# Side-chain swaps in a nanobody against a TusA family sulfurtransferase

The target is a TusA family sulfurtransferase from Ferrimonas. Its site is mostly helical, with an adjoining loop.

Target sequence: MHEPEQELIVDLRKLRCPMAFVQAKLAILSRQQGKPLVLLLSDRGTRTDVPRWLEKKQITFNILADHKAEMSVRITG

Starting nanobody (VHH): EVQLVESGGGLVQPGGSLRLSCAASGSTSSIFLMAWYRQAPGKGRELVAGILSDGRTDYADSVKGRFTISRDNAKNTLYLQMNSLRPEDTAVYYCAFFERLGSIIDIIVYWGQGTLVTVSS

Folding the sequences together gives this model.
């Protein structure tokens, strides 16, 4: 078993819908296999839609933080 | 279906200017977002500037004040005016048009083939 590679952090907190979701989707679709992706989100619509989209696509993820109108989503699948 | 062709790239000295064009053909009535991305050697593709169908613009911090995105709806053409160019702006520049199929979750992206911008003395 090898240790995981360092995470790639993509900060989208300055963006609002629809650009925030578009950028989130592009980052997820272009992620490197074996390298976890962490998205930092603030836009309310995007915070709702990203987890829903990941579930629909059966992509493994977990929510690292969800407070104060900010969300961190870690994508490993 | 939408087809995109970029032009206007080239070699320019630091401090120079270039204007990129992205000519779109096909039906663009469902396009809600048009944007320029760039990819430097060894790096991922990054957003440079975007313009929404309602006219709102977004810019990467690194280009704010130097680059201007605009469009000509009559010619179906997206532009990027790049001023005060720096060596770190060197990249292949891509235009992208985003079509919404009903909801924001169902998006199709159309990419151009890219145009190379080299900023070097």
């Amino acid at each position: 078993m090898h240790e995981p590679e360092q995470e790639l952090i993509v900060d989208l907190r300055k963006l609002r819908c629809p650009m925030a979701f578009v950028q989130a989707k592009l980052a997820i679709l272009s992620r490197q296999q074996g390298k976890p992706l962490v998205l930092l989100l603030s836009d309310r619509g995007t915070r709702t839609d990203v987890p829903r989209w990941l579930e629909k696509k059966q992509i493994t993820f977990n929510i690292l933080a969800d407070h104060k109108a900010e969300m961190s989503v870690r994508i490993t699948g | 279906e939408v087809q995109l062709v970029e032009s206007g790239g080239g070699l320019v000295q630091p401090g120079g200017s270039l204007r990129l064009s992205c000519a779109a053909s096909g039906s663009t009535s469902s396009i809600f977002l048009m944007a320029w991305y760039r990819q430097a050697p060894g790096k991922g593709r990054e957003l440079v500037a975007g313009i929404l169908s309602d006219g709102r613009t977004d810019y990467a911090d690194s280009v704010k004040g130097r680059f201007t995105i605009s469009r000509d709806n009559a010619k179906n053409t997206l532009y990027l005016q790049m001023n005060s160019l720096r060596p770190e702006d060197t990249a292949v520049y891509y235009c992208a048009f985003f079509e919404r199929l009903g909801s924001i979750i169902d998006i199709i992206v159309y990419w151009g083939q890219g145009t190379l911008v080299t900023v070097s003395s």

All structures and binding outcomes here are computer predictions, not measurements. Numbering runs sequentially along each chain rather than following an antibody scheme.

The target's loop spans K14 to C17. One helical stretch presents P18, M19, F21, V22, Q23, K25 and L26, and another D49, R52, W53 and K56. Each variant is built from and compared with the reference, the best design so far, initially the starting nanobody.

## L33I + D58L

What comes of isoleucine in CDR1 and leucine in CDR2? Predicted binding is weaker. Binder L33 packs against target M19 and V22, while binder D58 grazes M19. The variant has no reliable pose, so neither the altered branching nor the lost charge can be singled out.

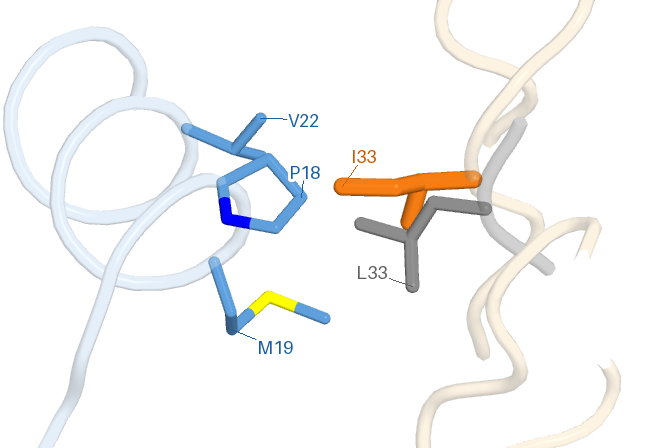
L33I beside target P18, M19 and V22, with the old side chain gray, the new one orange and target residues blue. In every panel, a dashed line is a polar contact in that particular model; the text goes by what most predictions agree on, which may be fewer bonds.

## F98Y + I104V

How does CDR3 respond to an added hydroxyl and a shorter side chain? Predicted binding is much weaker. In the reference, binder F98 rests on target V22 and L26, and binder I104 on target P18 and F21. Either swap could disturb this nonpolar packing, but the variant's placement is too uncertain to tell.

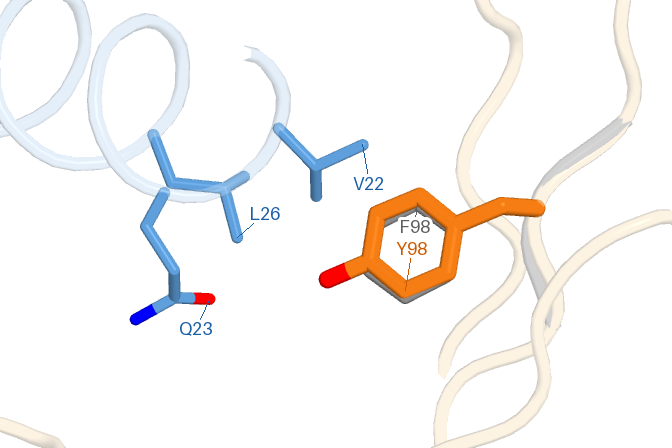
F98Y, laid onto the earlier design's pose, with target V22, Q23 and L26.

## L52S

What does a small polar residue do in CDR2? It strengthens predicted binding, and L52S joins the reference. Serine touches target P18 as leucine does, while binder L33 gains contact with P18 and binder D58 with target L15. Less bulk may let neighboring residues settle closer.

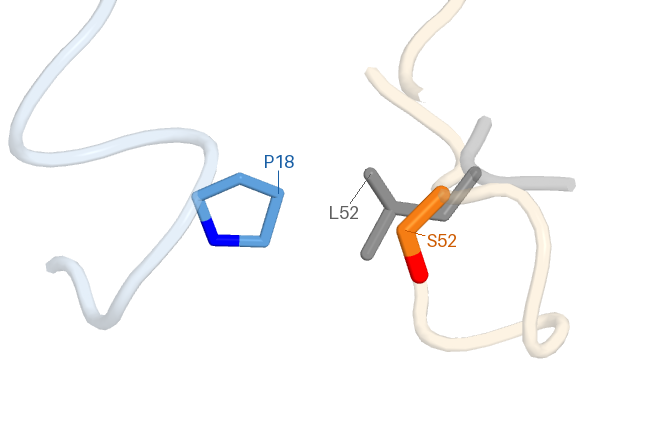
L52S beside target P18.

## I105L + I108L

Does it matter if these CDR3 isoleucines become leucines? Predicted binding is stronger, so both swaps carry forward. Binder I105 packs on target F21, D49 and W53 and makes a backbone hydrogen bond to K25, whereas leucine retains only D49. Binder position 108 has no lasting target contact either way. The contacts do not explain the gain.

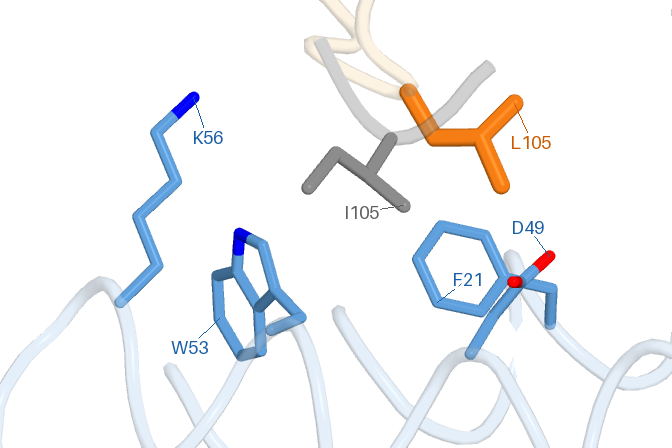
I105L with target F21, D49, W53 and K56.

## S52R + F98L

What follows from arginine in CDR2 and leucine in CDR3? Predicted binding falls sharply. Binder S52 sits against target P18, where arginine may be too large, and binder F98 covers target V22 and L26, where leucine offers less surface. Without a dependable pose, both explanations remain tentative.

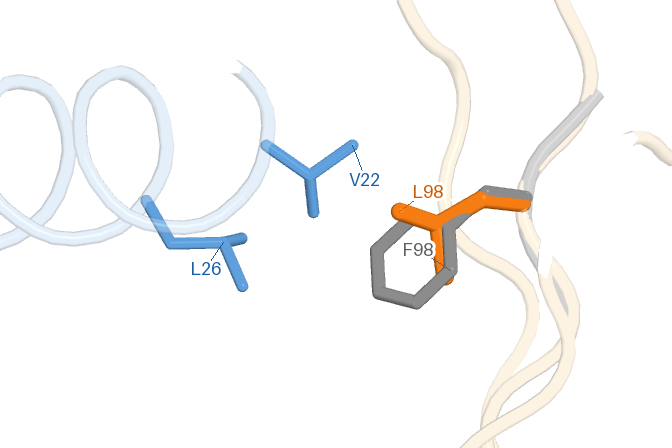
F98L, laid onto the earlier design's pose, with target V22 and L26.

## I107D

What happens when a CDR3 isoleucine becomes acidic? Predicted binding is about the same, and the reference stands. Binder I107 packs on target F21 and makes a backbone hydrogen bond to K25. Aspartate instead forms a salt bridge with K25, and binder L105 reaches target K56. The gains and losses seem to cancel.

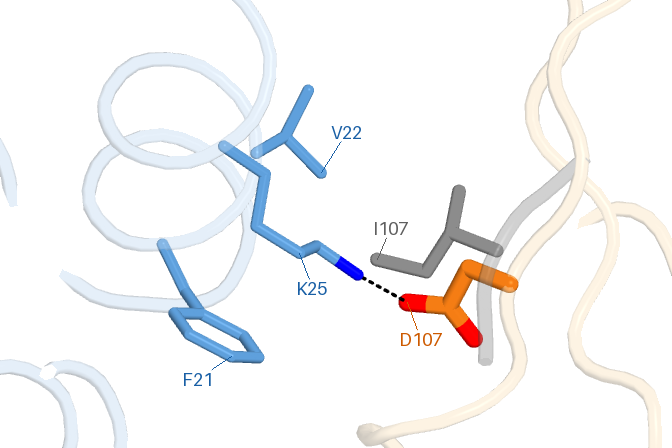
I107D with target F21, V22 and K25.

## D58R + I104N

How does a CDR2 charge reversal fare alongside a CDR3 asparagine? The pair weakens predicted binding. Binder D58 packs against target L15, but arginine only brushes L15 and K14, whose positive charge may be unwelcome. Binder I104 has no steady contact in this reference, and asparagine merely grazes target F21.

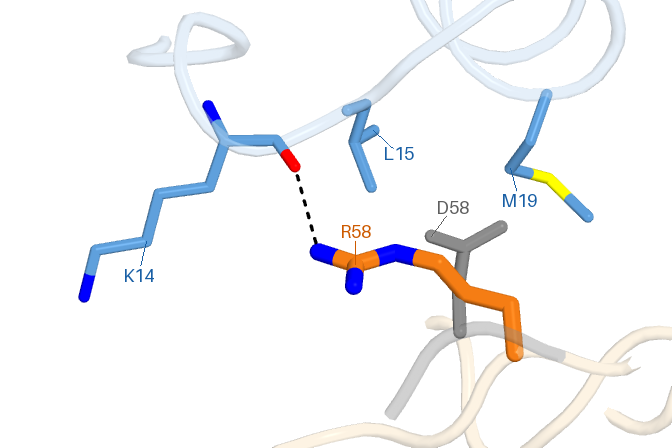
D58R with target K14, L15 and M19.

## R56V + L105R

What if CDR2 loses an arginine and CDR3 gains one? Predicted binding is weaker. Binder R56 hydrogen-bonds to the backbone of target C17, while valine just skims R16 and C17. At binder position 105, arginine replaces packing on target D49 with a salt bridge and adds a backbone hydrogen bond to K25, but lies near the like-charged target R52.

Binder D106 also loses its salt bridge to target K56. New contacts from binder L47, T57 and D58 to target L15 and R16 apparently do not compensate.

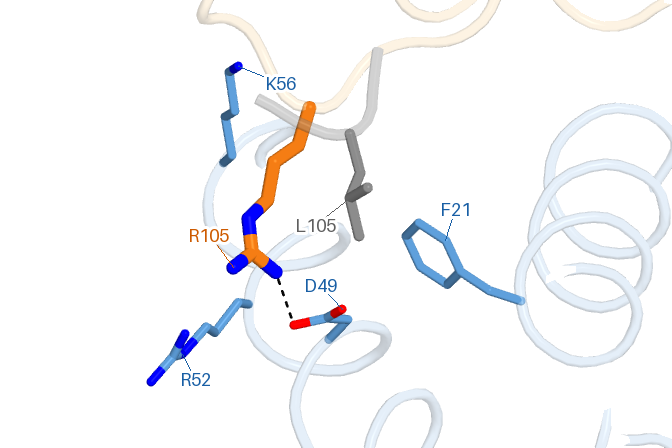
L105R with target F21, D49, R52 and K56.

## L33Y

What does tyrosine do at this CDR1 position? Predicted binding drops steeply. Binder L33 nestles against target P18, M19 and V22, and the variant finds no convincing pose. A large, rigid ring probably cannot fit that space.

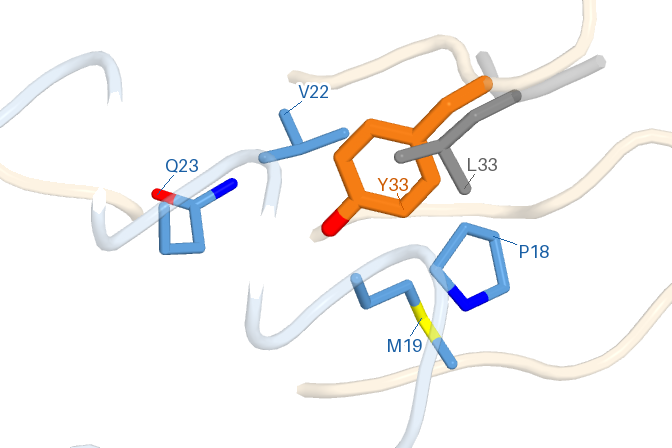
L33Y with target P18, M19, V22 and Q23.

## R56W

How does tryptophan compare with arginine in CDR2? It makes predicted binding far weaker. The binder trades its hydrogen bond to the target's C17 backbone for packing on R16 and P18. A bulky ring seems a poor substitute for a flexible hydrogen-bond donor beside this loop.

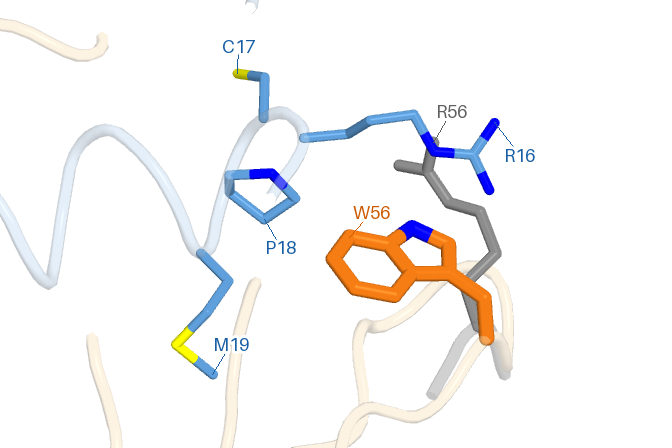
R56W with target R16, C17, P18 and M19.

## L105F + I107E

What do an aromatic ring and an acid do together in CDR3? Predicted binding is stronger, and both enter the reference. Binder position 105 shifts from target D49 to R52, W53 and K56, where a ring can lie against tryptophan and the long basic side chains. Binder E107 exchanges isoleucine's F21 packing and K25 backbone hydrogen bond for a salt bridge to target K25.

Binder I104 gains target D49, while binder D106 loses its bridge to target K56. Neither swap is tested alone, so the credit belongs to the pair.

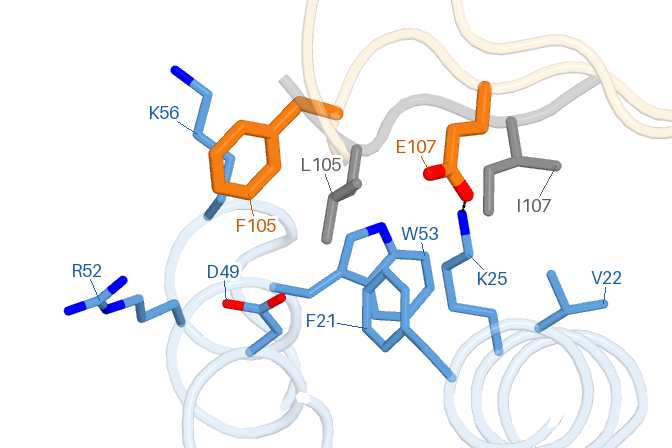
L105F + I107E with target F21, K25, D49, R52, W53 and K56.

## L33A + G50I

What results from shrinking a CDR1 residue while enlarging one in CDR2? Predicted binding is much weaker. Alanine may leave a gap where binder L33 meets target P18, M19 and V22, and isoleucine may crowd the spot where binder G50 grazes M19. No trustworthy pose emerges to check either idea.

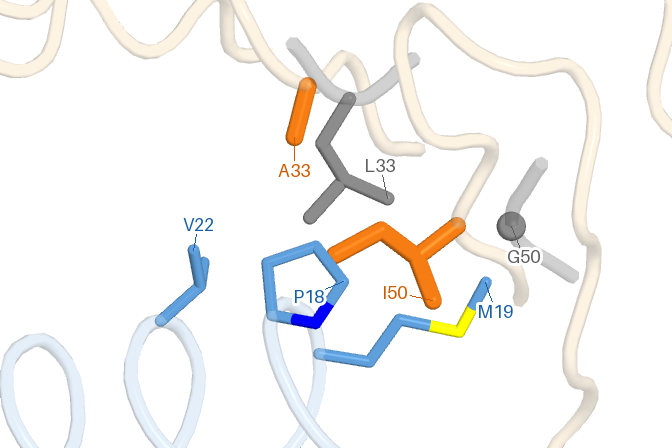
L33A + G50I with target P18, M19 and V22.

## F32L

How does leucine compare with phenylalanine in CDR1? Predicted binding weakens greatly. Binder F32 spans target P18 and V22, but leucine reaches only P18. Binder L33 loses P18 and binder I104 loses target D49, although binder F105 gains contacts with target F21, D49 and W53. The ring at 32 likely helps seat its neighbors.

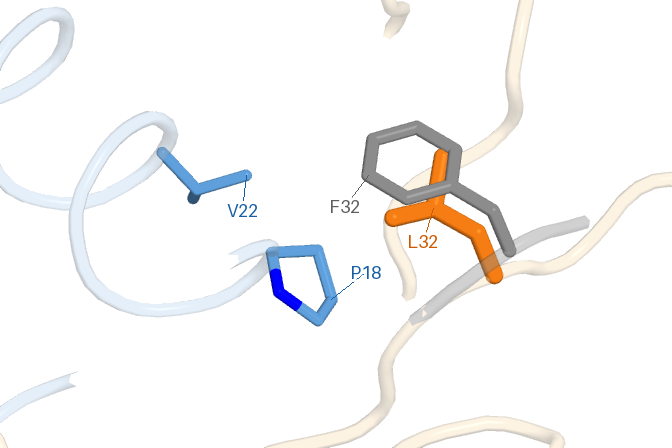
F32L with target P18 and V22.

## S52F + F105M

What if CDR2 gains a ring and CDR3 gives one up? The result is far weaker predicted binding. Binder F52 adds target M19 to serine's P18 contact, but binder F32 and L33 lose P18, and binder D58 loses target L15, suggesting crowding. Binder M105 keeps target R52 and W53 and trades K56 for F21 and D49, while binder D106 bridges to K56 again. Either swap could contribute.

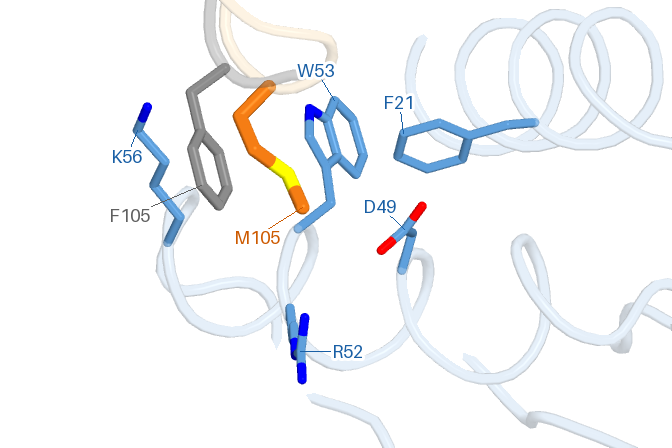
F105M with target F21, D49, R52, W53 and K56.

## F98Y + I104L

How does the CDR3 tyrosine fare with leucine as its partner? Predicted binding is much weaker. At binder position 98, tyrosine keeps target V22 but loses L26. Binder I104 packs on target F21 and D49, whereas leucine only skims D49, and binder F105 picks up both. Both poorly ranked variants containing F98Y cast suspicion on its hydroxyl, though neither isolates it.

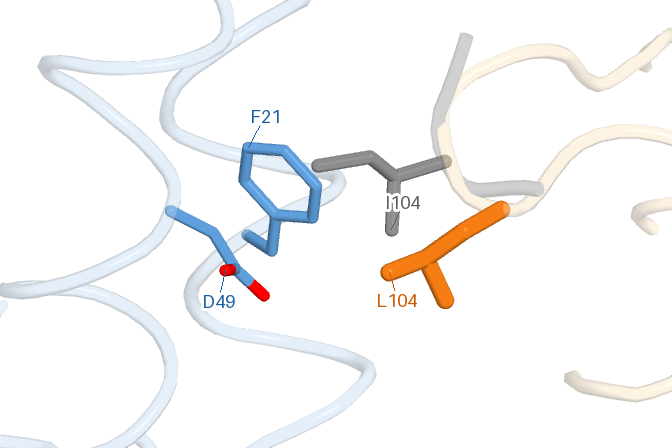
I104L with target F21 and D49.

## L33M + R56Q

What do methionine in CDR1 and glutamine in CDR2 change? They weaken predicted binding. Binder M33 retains leucine's packing on target P18, M19 and V22, and binder Q56 retains arginine's hydrogen bond to the target's C17 backbone. These unchanged contacts leave the decline unexplained.

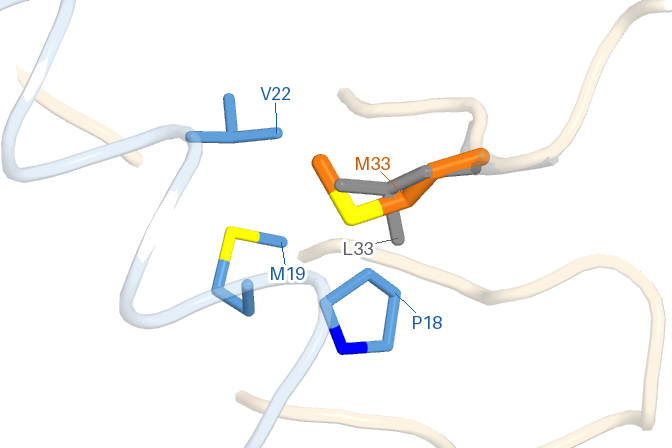
L33M with target P18, M19 and V22.

## F32R + R56M

What if arginine appears in CDR1 and leaves CDR2? Predicted binding suffers a large drop. Binder R32 makes no lasting contact, giving up phenylalanine's hold on target P18 and V22. Binder M56 packs on target R16 but lacks arginine's hydrogen bond to C17. Both losses plausibly matter, despite binder F105 gaining target F21 and D49.

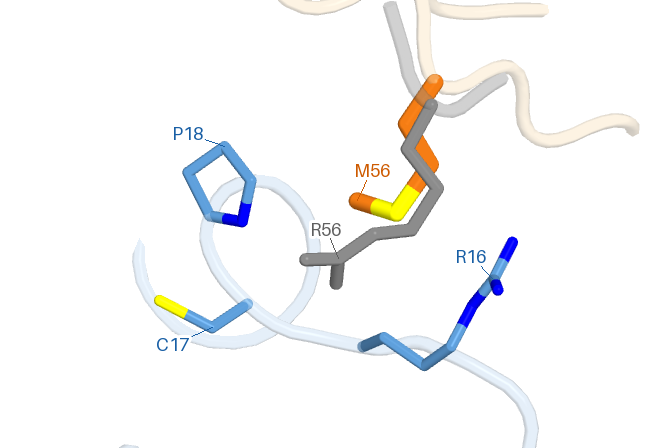
R56M with target R16, C17 and P18.

## S52A

Does this CDR2 serine's hydroxyl matter? Predicted binding is essentially unchanged, so serine stays. Binder A52 touches target P18 just as serine does, suggesting that small size counts more than polarity here.

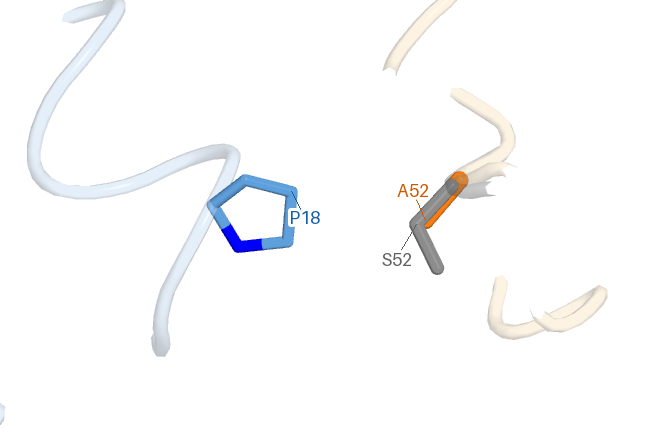
S52A beside target P18.

## The final design

The best design carries L52S + I105F + I107E + I108L. Its predicted binding is far stronger than the starting nanobody's, with moderate confidence in the modelled interface.

Final sequence: EVQLVESGGGLVQPGGSLRLSCAASGSTSSIFLMAWYRQAPGKGRELVAGISSDGRTDYADSVKGRFTISRDNAKNTLYLQMNSLRPEDTAVYYCAFFERLGSIFDELVYWGQGTLVTVSS

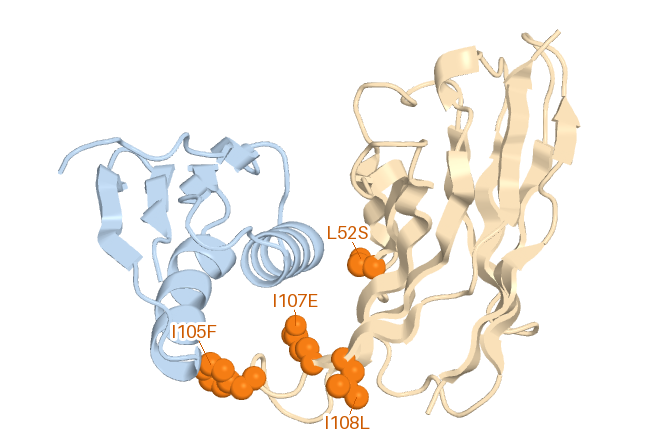
The final complex, with the target pale blue, the binder pale orange and side chains differing from the start as orange spheres.

## What this target wants

The predictions favor closely fitted nonpolar side chains over target P18, M19, V22 and L26: phenylalanine at binder 32, leucine at 33 and phenylalanine at 98, with a small residue at 52. Binder Y37 and L47 also contact this helix, including target Q23, but go untested.

Along the target's loop, they favor keeping binder R56 by the C17 backbone and binder D58 by L15, while the untested binder D61 pairs with target K14. In CDR3, they favor keeping I104 near target F21 and D49, and combining F105 against target R52, W53 and K56 with E107 opposite target K25.

The clearest things to avoid, each predicted to be very costly on its own, are leucine at binder 32, tyrosine at 33 and tryptophan at 56. Paired swaps also caution against bulk at binder 50 or 52, replacing F98, and positive charge at 58 or 105.